# A nanobody meets a transposase helix

A glutamine sits on a helix of our target, hydrogen-bonded to the backbone of a nanobody's loops. The target is an IS110-like transposase N-terminal domain-containing protein from Bacillota. Every structure and binding effect here is computed rather than measured, and may be mistaken.

Target sequence: MNSTQNERINQITSSTLIVGVDIAKFNHVARAQDYRGVEFGKPITFGNTREGFELFVGWYQKIATAQGFQDVIVGMEPTGHYWLNLAHYLRENHVKYGIVNPLHVKKSKELDDNSPSKNDMKDAKVIAQLVKDGRYAIPHLPQGIYAELREAMKIRDHLTTDLCVVQARVHNWLDRYFPEFLTVFKDWECKSAIQMLSLYLLPHELACVSDETLLKHLREAAKRGLGLGRIQMLKAAASRSVGI

Starting nanobody: QVQLQESGGGLVQPGSSLRLSCAASGFSFSLFAMHWVRQAPGKGPEWVSIISPDGDTTNYATSVKGRFSISRDNPSKTLYLQMNSLRPEDSAVYYCARGLGIINNSEPLPYFNYRGQGTQVTVSS

Modelled complex:
């Protein structure tokens, strides 16, 4: 165990860029330093997505090129499951990485509490310093779960792309046929707005329906919180619509 | 399906110049640092140069510093190596490469995610 930690310390040289990553559900924060603890570049915030990981890589590669670093190691705190996407990305691409003990992060923050910052940027610096000191482990990444996550992420990416296309088509359709609709429903993706568009596609169809019928349909979609005022706004928008 | 295709090599005399090109496709070229690596017959790979994703920062092996210039054109997804004052010891197959790590003076092939087929540069009297 002591020889293993000595090997990890010896992997950190004056030519090693040390990157600490504070893991979160949607966005991660990274900071970069050398073996002395001198920070380089500005912190980056990047998404837990392929596009975010590509921005993160470009960020540390620019720092390393400018400063003449010869290798990189990425440290992260294994909070929940959100670190696994980044860890697998780094492993697949042969980038050195390790995990730090959350208890060490907490205790190191208490020792280094001369900083006024209480945000994720301070945590990323602490993580980088723990890696510098060889206080990290190389995790055993679960192969079966990784394959399932990779396929699930592919499906999510496809669905997200499809959603963006559908959103654009709905906006284009509203702009042409019922542009005033968005003055009544600012979020057309809410249940009540979708219900109205599904039942009454064109402004004249909506204008001809009784207030009681419209209220019934809106309340079927949203349960409560919608009243006759919204219906009167919708019928007024429909009656005055410049849509085709 | 990352693809890298080098071109511009040839047979030249000592003191001549050559410009190598690398056409890239299948990835977000502007988000990655790019490298030139060369391999002479019977020798291991030698790192030559790196350029940052935006092209603002470059670095070179000491053996080529002052003679070679790396550049990139992100709109056309093309990497370049201008080689001036060529010497016989510069004779090698030149590869462009992409990796997500920071590649120093040591190879590791296959530790580059991707490299092209290479282009031959021969400098002889």
């Amino acid at each position: 165990m002591n020889s293993t930690q000595n090997e990890r310390i010896n992997q950190i040289t004056s030519s090693t860029l040390i990157v600490g990553v504070d893991i979160a559900k949607f966005n991660h924060v990274a900071r970069a330093q050398d073996y002395r603890g001198v920070e380089f570049g500005k912190p980056i915030t990047f998404g837990n997505t392929r596009e975010g990981f590509e921005l993160f890589v470009g960020w540390y590669q620019k720092i390393a090129t400018a400063q003449g670093f010869q290798d990189v190691i990425v440290g992260m705190e294994p909070t929940g499951h959100y670190w696994l996407n980044l860890a697998h990305y780094l492993r697949e691409n042969h980038v050195k990485y390790g995990i730090v003990n959350p208890l060490h992060v907490k205790k190191s923050k208490e020792l280094d509490d001369n900083s006024p910052s209480k945000n994720d940027m301070k945590d990323a610096k602490v993580i980088a310093q723990l890696v510098k000191d060889g206080r990290y482990a190389i995790p055993h990444l679960p192969q079966g779960i990784y394959a399932e996550l990779r396929e699930a992420m592919k499906i999510r990416d496809h669905l997200t792309t499809d959603l963006c296309v559908v959103q654009a088509r709905v906006h284009n359709w509203l702009d042409r046929y019922f542009p005033e609709f968005l003055t009544v429903f600012k979020d057309w993706e809410c249940k009540s707005a979708i219900q109205m568009l599904s039942l009454y596609l064109l402004p004249h169809e909506l204008a001809c329906v009784s207030d009681e019928t419209l209220l019934k349909h809106l309340r079927e979609a949203a349960k409560r919180g919608l009243g006759l005022g919204r219906i009167q706004m919708l019928k007024a928008a429909a009656s005055r619509s410049v849509g085709i | 399906q990352v693809q890298l295709q080098e071109s511009g090599g040839g047979l030249v005399q000592p003191g001549s110049s050559l410009r190598l090109s690398c056409a890239a496709s299948g990835f977000s070229f502007s988000l990655f640092a790019m490298h030139w690596v060369r391999q002479a017959p019977g020798k291991g790979p030698e790192w030559v140069s790196i350029i940052s994703p935006d092209g603002d920062t470059t670095n070179y092996a000491t053996s080529v510093k002052g003679r070679f210039s790396i550049s990139r054109d992100n709109p056309s997804k093309t990497l370049y190596l201008q080689m001036n004052s060529l010497r016989p010891e510069d004779s090698a197959v030149y590869y462009c490469a992409r990796g997500l790590g920071i590649i120093n003076n040591s190879e590791p092939l296959p530790y580059f995610n991707y490299r092209g087929q290479g282009t031959q540069v021969t400098v002889s009297s």

Numbering runs sequentially along each chain, with no antibody scheme, making that glutamine Gln61. Swaps are always in the binder, and each variant is compared with the parent, the best design so far.

## 1. I103E

Ile103 in CDR3 grazes the target's Gln70. Does I103E strengthen or weaken the complex? It weakens it greatly in the prediction, leaving no reliable pose. So light a contact does not explain so large a loss, and we keep the starting design.

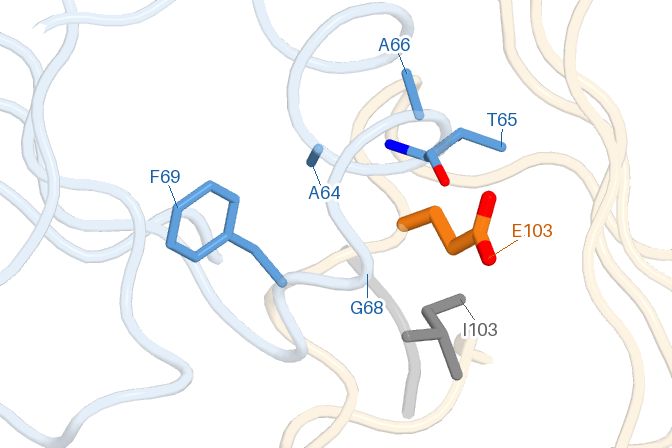
I103E overlaid on the parent's pose, with the old side chain gray, the new one orange, and target residues including Ala64, Thr65 and Phe69 blue. Here and below, any dashes link polar atoms that lie close in one sampled model; the text goes by what most predictions agree on, which may be fewer bonds.

## 2. L31N

Leu31 in CDR1 brushes the target's Glu54, Leu55 and Gly58. Before we order L31N, does it hurt binding? No, it is predicted to help. Asn31 hydrogen-bonds to Glu54, whose carboxylate probably suits an amide better than a hydrocarbon. The binder's Ile102 also gains contact with target Gln61. This becomes the parent.

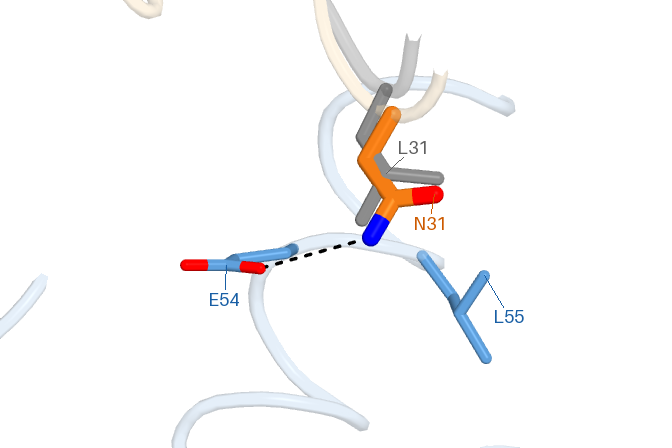
L31N beside the target's Glu54 and Leu55.

## 3. I50V, P53D, D54A, G101A

In CDR2, Ile50 skims target Thr65, Pro53 rests on target Gly58, and Asp54 forms a salt bridge with target Lys62. In CDR3, Gly101 makes a backbone hydrogen bond to target Gln61. Is binding better after I50V, P53D, D54A and G101A, or not? Not: predicted binding is far worse, with no dependable pose. Losing the salt bridge may contribute, but no swap is isolated.

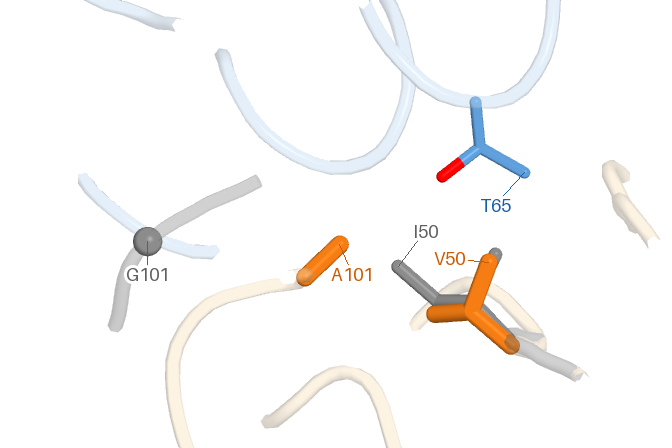
G101A and I50V overlaid on the parent's pose, with target Thr65.

## 4. D54A, L100W

Asp54 pairs with target Lys62, while CDR3's Leu100 nestles against target Val57, Tyr89 and Asn93. Would D54A with L100W be a gain or a loss? A large predicted loss, without a convincing pose. Alanine cannot keep the charge pair, and tryptophan may overfill leucine's space; either could be responsible.

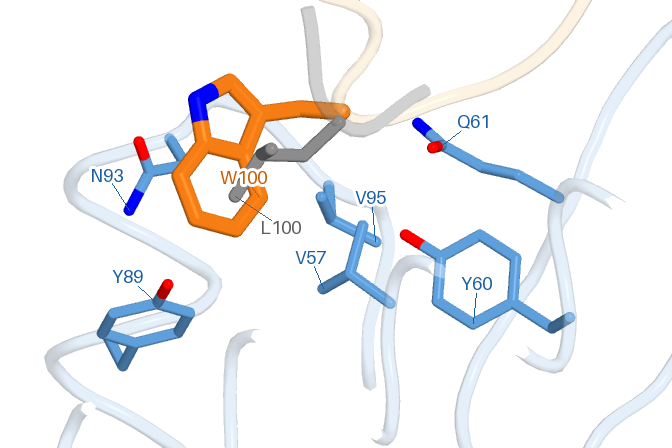
L100W among target residues including Val57, Tyr60, Tyr89 and Asn93.

## 5. I102L, P108L

In CDR3, Ile102 lies against the target's Tyr60, Gln61, Ala64, Gln70, Asp71 and Val72, while Pro108 has no lasting contact. Do I102L and P108L hurt or help? They help predicted binding, and both carry forward.

Leu102 trades target Tyr60 for Phe69, Leu108 stays uninvolved, and the binder's Asn31 settles against target Glu54. Leucine's branching may fit better, though removing proline could also reshape the loop.

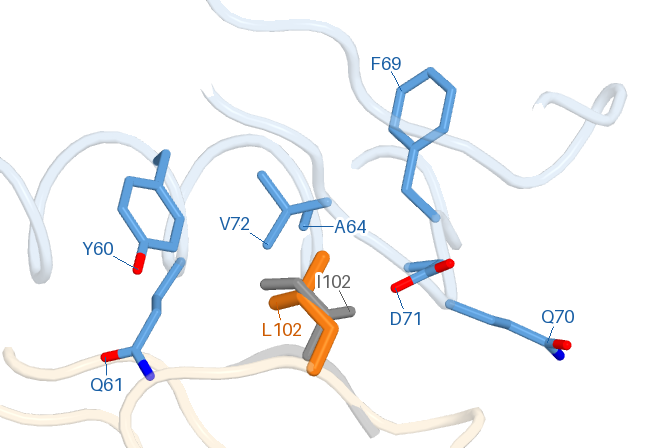
I102L with target residues including Tyr60, Ala64, Phe69 and Val72.

## 6. D54K

Consider the binder's Asp54 alone, salt-bridged to target Lys62. Does D54K strengthen or weaken the complex? It sharply weakens the modelled complex, and no trustworthy pose remains. The likely reason is that attraction becomes repulsion between lysines.

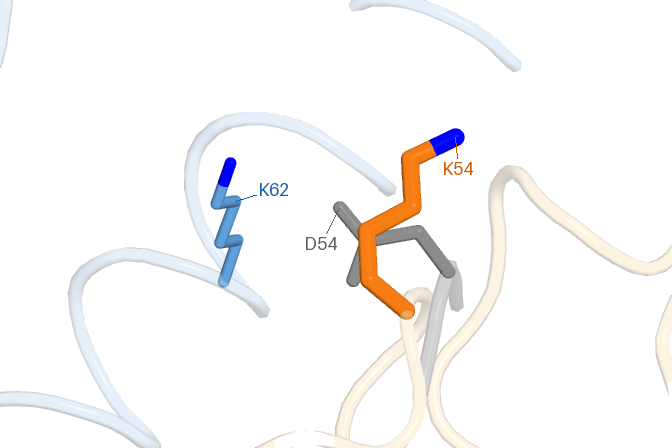
D54K beside the target's Lys62.

## 7. S28T, T57A

Ser28 in CDR1 just reaches target Glu54, and Thr57 in CDR2 leans on target Thr65 and Ala66. Before we order S28T with T57A, does binding suffer? No, it is expected to improve, so this becomes the parent. Both new residues keep the old contacts, which leaves the gain unexplained.

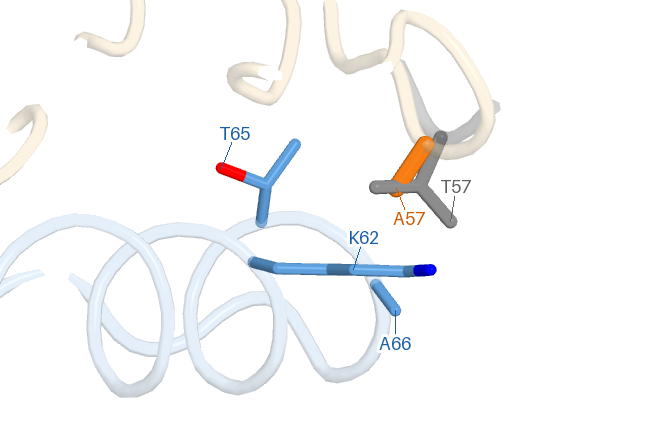
T57A near the target's Lys62, Thr65 and Ala66.

## 8. F32L, A33N

In CDR1, Phe32 rests against target Glu54, and Ala33 sits on target Gln61 with a backbone hydrogen bond. Is binding better after F32L and A33N? No, it is computed to be much worse, with no settled pose. Asparagine may crowd Gln61, or the aromatic ring may be missed.

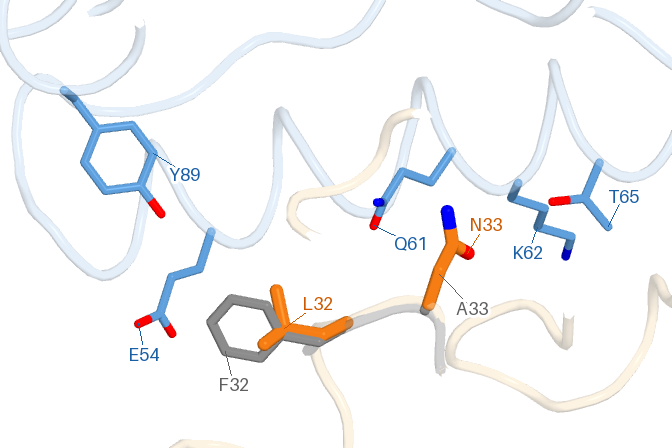
A33N and F32L overlaid on the parent's pose, near target Glu54, Gln61 and Tyr89.

## 9. S52R, L102F

Ser52 in CDR2 touches target Lys62, and Leu102 occupies the patch around target Ala64 and Val72. Would S52R with L102F be a gain or a loss? A heavy predicted loss, leaving the pose uncertain. Arginine could repel Lys62, and phenylalanine could be too bulky for the patch.

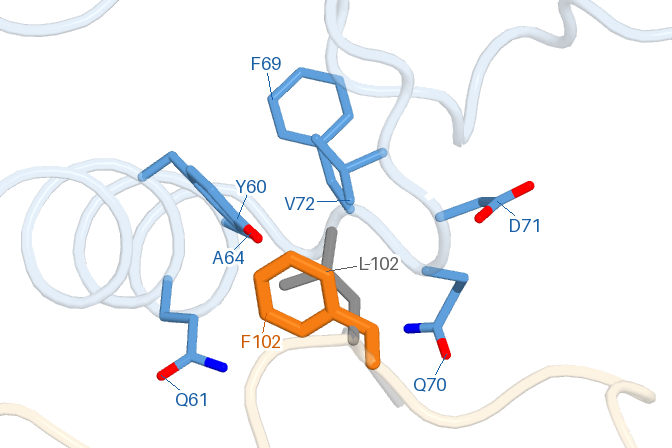
L102F among target residues including Gln61, Ala64, Phe69 and Val72.

## 10. A33N, E107K

Ala33 meets target Gln61, while CDR3's Glu107 forms a salt bridge with target Lys96 but lies near the like-charged Asp71. Do A33N and E107K hurt or help? They hurt predicted binding badly, and no clear pose emerges. Suspicion falls on A33N again, although the charge reversal could be costly itself.

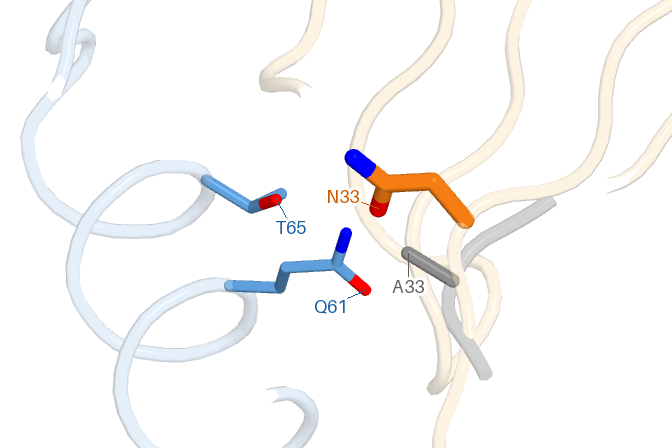
A33N beside the target's Gln61 and Thr65.

## 11. N31M, D54E, L100W, G101Y

The binder's Asn31, Asp54, Leu100 and Gly101 engage the target's Glu54, Lys62, Tyr89 patch and Gln61, respectively. Do N31M, D54E, L100W and G101Y strengthen or weaken the complex? They weaken it severely in the prediction, with no credible pose. Adjacent large rings may not fit, and methionine cannot replace the amide's hydrogen bond.

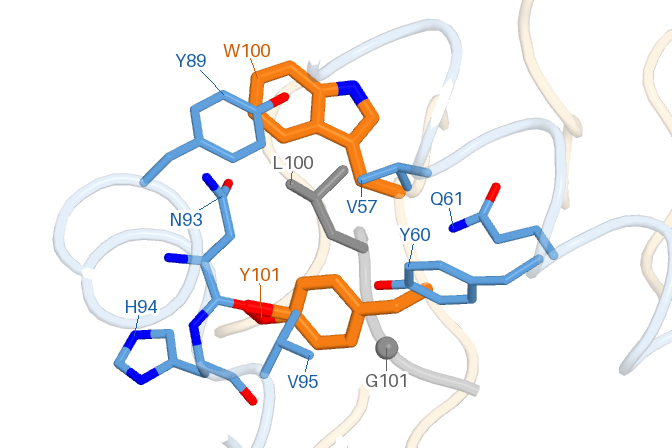
L100W and G101Y with target residues including Tyr60, Gln61, Tyr89 and His94.

## 12. T58L, L100V

Thr58 in CDR2 grazes target Thr65, and Leu100 contacts target Val57, Tyr89 and Asn93. Before we order T58L with L100V, does it hurt binding? No, the predicted effect is essentially neutral, and the parent stays.

Leu58 remains marginal. Val100 keeps leucine's partners, adding target Val95 and a backbone hydrogen bond to Gln61, so a smaller aliphatic side chain seems acceptable.

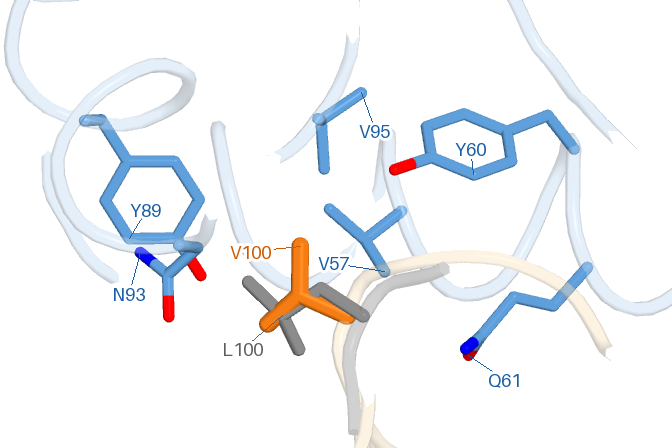
L100V among target residues including Val57, Tyr89, Asn93 and Val95.

## 13. P53N, G99I, I103E, Y111R

Pro53 rests on target Gly58. In CDR3, Gly99 makes a backbone hydrogen bond to target Gln61, Ile103 now lies against target Gln70, and Tyr111 against target His94. Is binding better after P53N, G99I, I103E and Y111R, or not? Better, the prediction says, and all four carry forward.

Asn53 and Ile99 preserve the old contacts, Arg111 leaves His94, and Glu103 approaches the like-charged target Asp71. The binder's Gly101 loses its bond to Gln61, and its Leu102 loses Gln70. These contacts do not explain the gain. Recall that I103E alone was very costly: its effect apparently depends on the surrounding sequence.

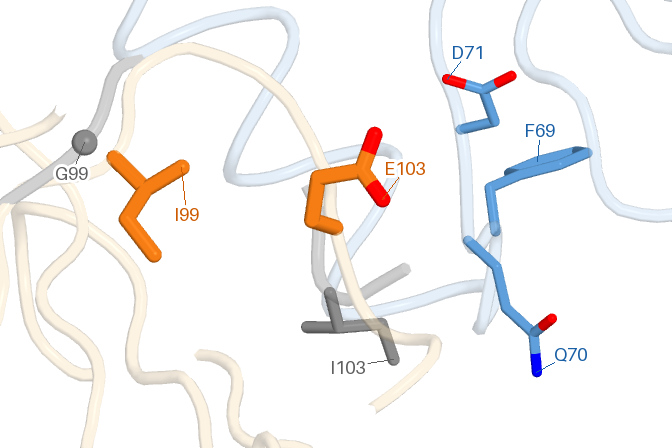
I103E and G99I with the target's Phe69, Gln70 and Asp71.

## 14. F32R, N53D, L100D, G101Q

The binder's Phe32, Asn53 and Leu100 meet target Glu54, Gly58 and the Tyr89 patch, respectively, while Gly101 skims target Val72, Asn93 and Val95. Would F32R, N53D, L100D and G101Q be a gain or a loss? A major computed loss, with no reliable pose. Burying aspartate on a largely nonpolar surface is one plausible cause.

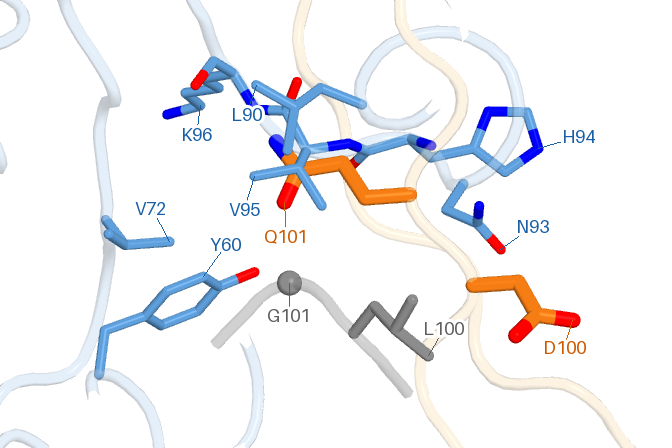
L100D and G101Q overlaid on the parent's pose, near target Tyr60, Val72, Asn93 and Val95.

## 15. N113T

Asn113 in CDR3 initially hydrogen-bonds to target Asn93, but has no persistent contact in this parent. Does N113T hurt or help? Neither, by prediction. Threonine is equally unengaged, which probably explains the indifference, and we keep the parent.

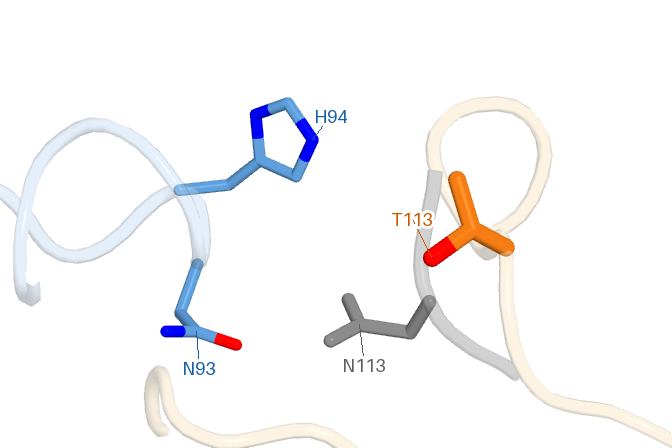
N113T with the target's Asn93 and His94.

## 16. T28I, S52T, I99T, N104L

Thr28 brushes target Glu54, Ser52 touches target Lys62, Ile99 has a backbone hydrogen bond to target Gln61, and CDR3's Asn104 leans on target Gln70. Do T28I, S52T, I99T and N104L strengthen or weaken the complex? They greatly weaken the modelled complex.

Yet Thr52 adds target Thr65, and Leu104 and Leu100 gain backbone hydrogen bonds to target Gln70 and Gln61, respectively. The binder's Ile50 does lose Thr65, but the contacts hardly explain such a drop.

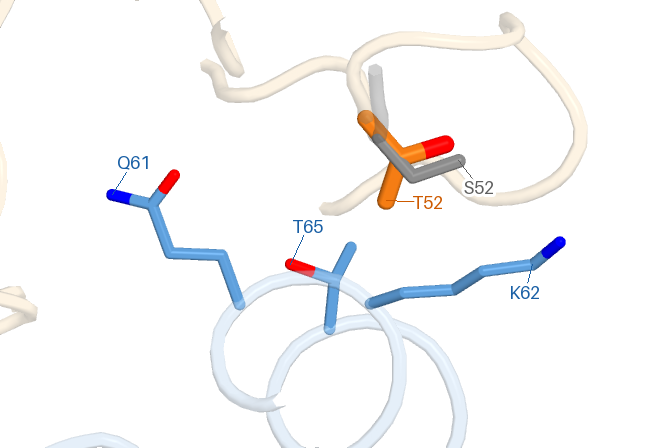
S52T beside the target's Gln61, Lys62 and Thr65.

## What does this target want?

The best design is variant 13, predicted to bind far better than the start. It carries S28T, L31N, P53N, T57A, G99I, I102L, I103E, P108L and Y111R.

Final sequence: QVQLQESGGGLVQPGSSLRLSCAASGFTFSNFAMHWVRQAPGKGPEWVSIISNDGDATNYATSVKGRFSISRDNPSKTLYLQMNSLRPEDSAVYYCARILGLENNSELLPRFNYRGQGTQVTVSS

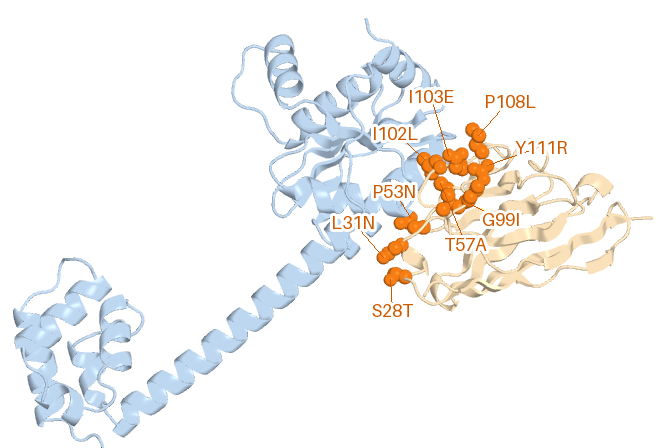
The final complex, with the target pale blue, the binder pale orange, and side chains that differ from the start as orange spheres.

Along the target's helix, the predictions favor a hydrogen-bonding amide at binder position 31 for target Glu54, and aspartate at binder position 54 for target Lys62, which also pairs with the binder's Asp56. Binder positions 33 and 99 hold target Gln61 through backbone hydrogen bonds, and the best design retains Phe32 and a small Ala33.

In CDR3, they favor aliphatic side chains: leucine or valine at 100 against target Val57 and Tyr89, and leucine at 102 against target Ala64 and Val72, with glycine between them.

The clearest thing to avoid is a positive charge at binder position 54. Aromatic rings at 100 or 102, charge at 100, and larger residues at 33 or 101 also look unfavorable, though that evidence comes only from combined swaps.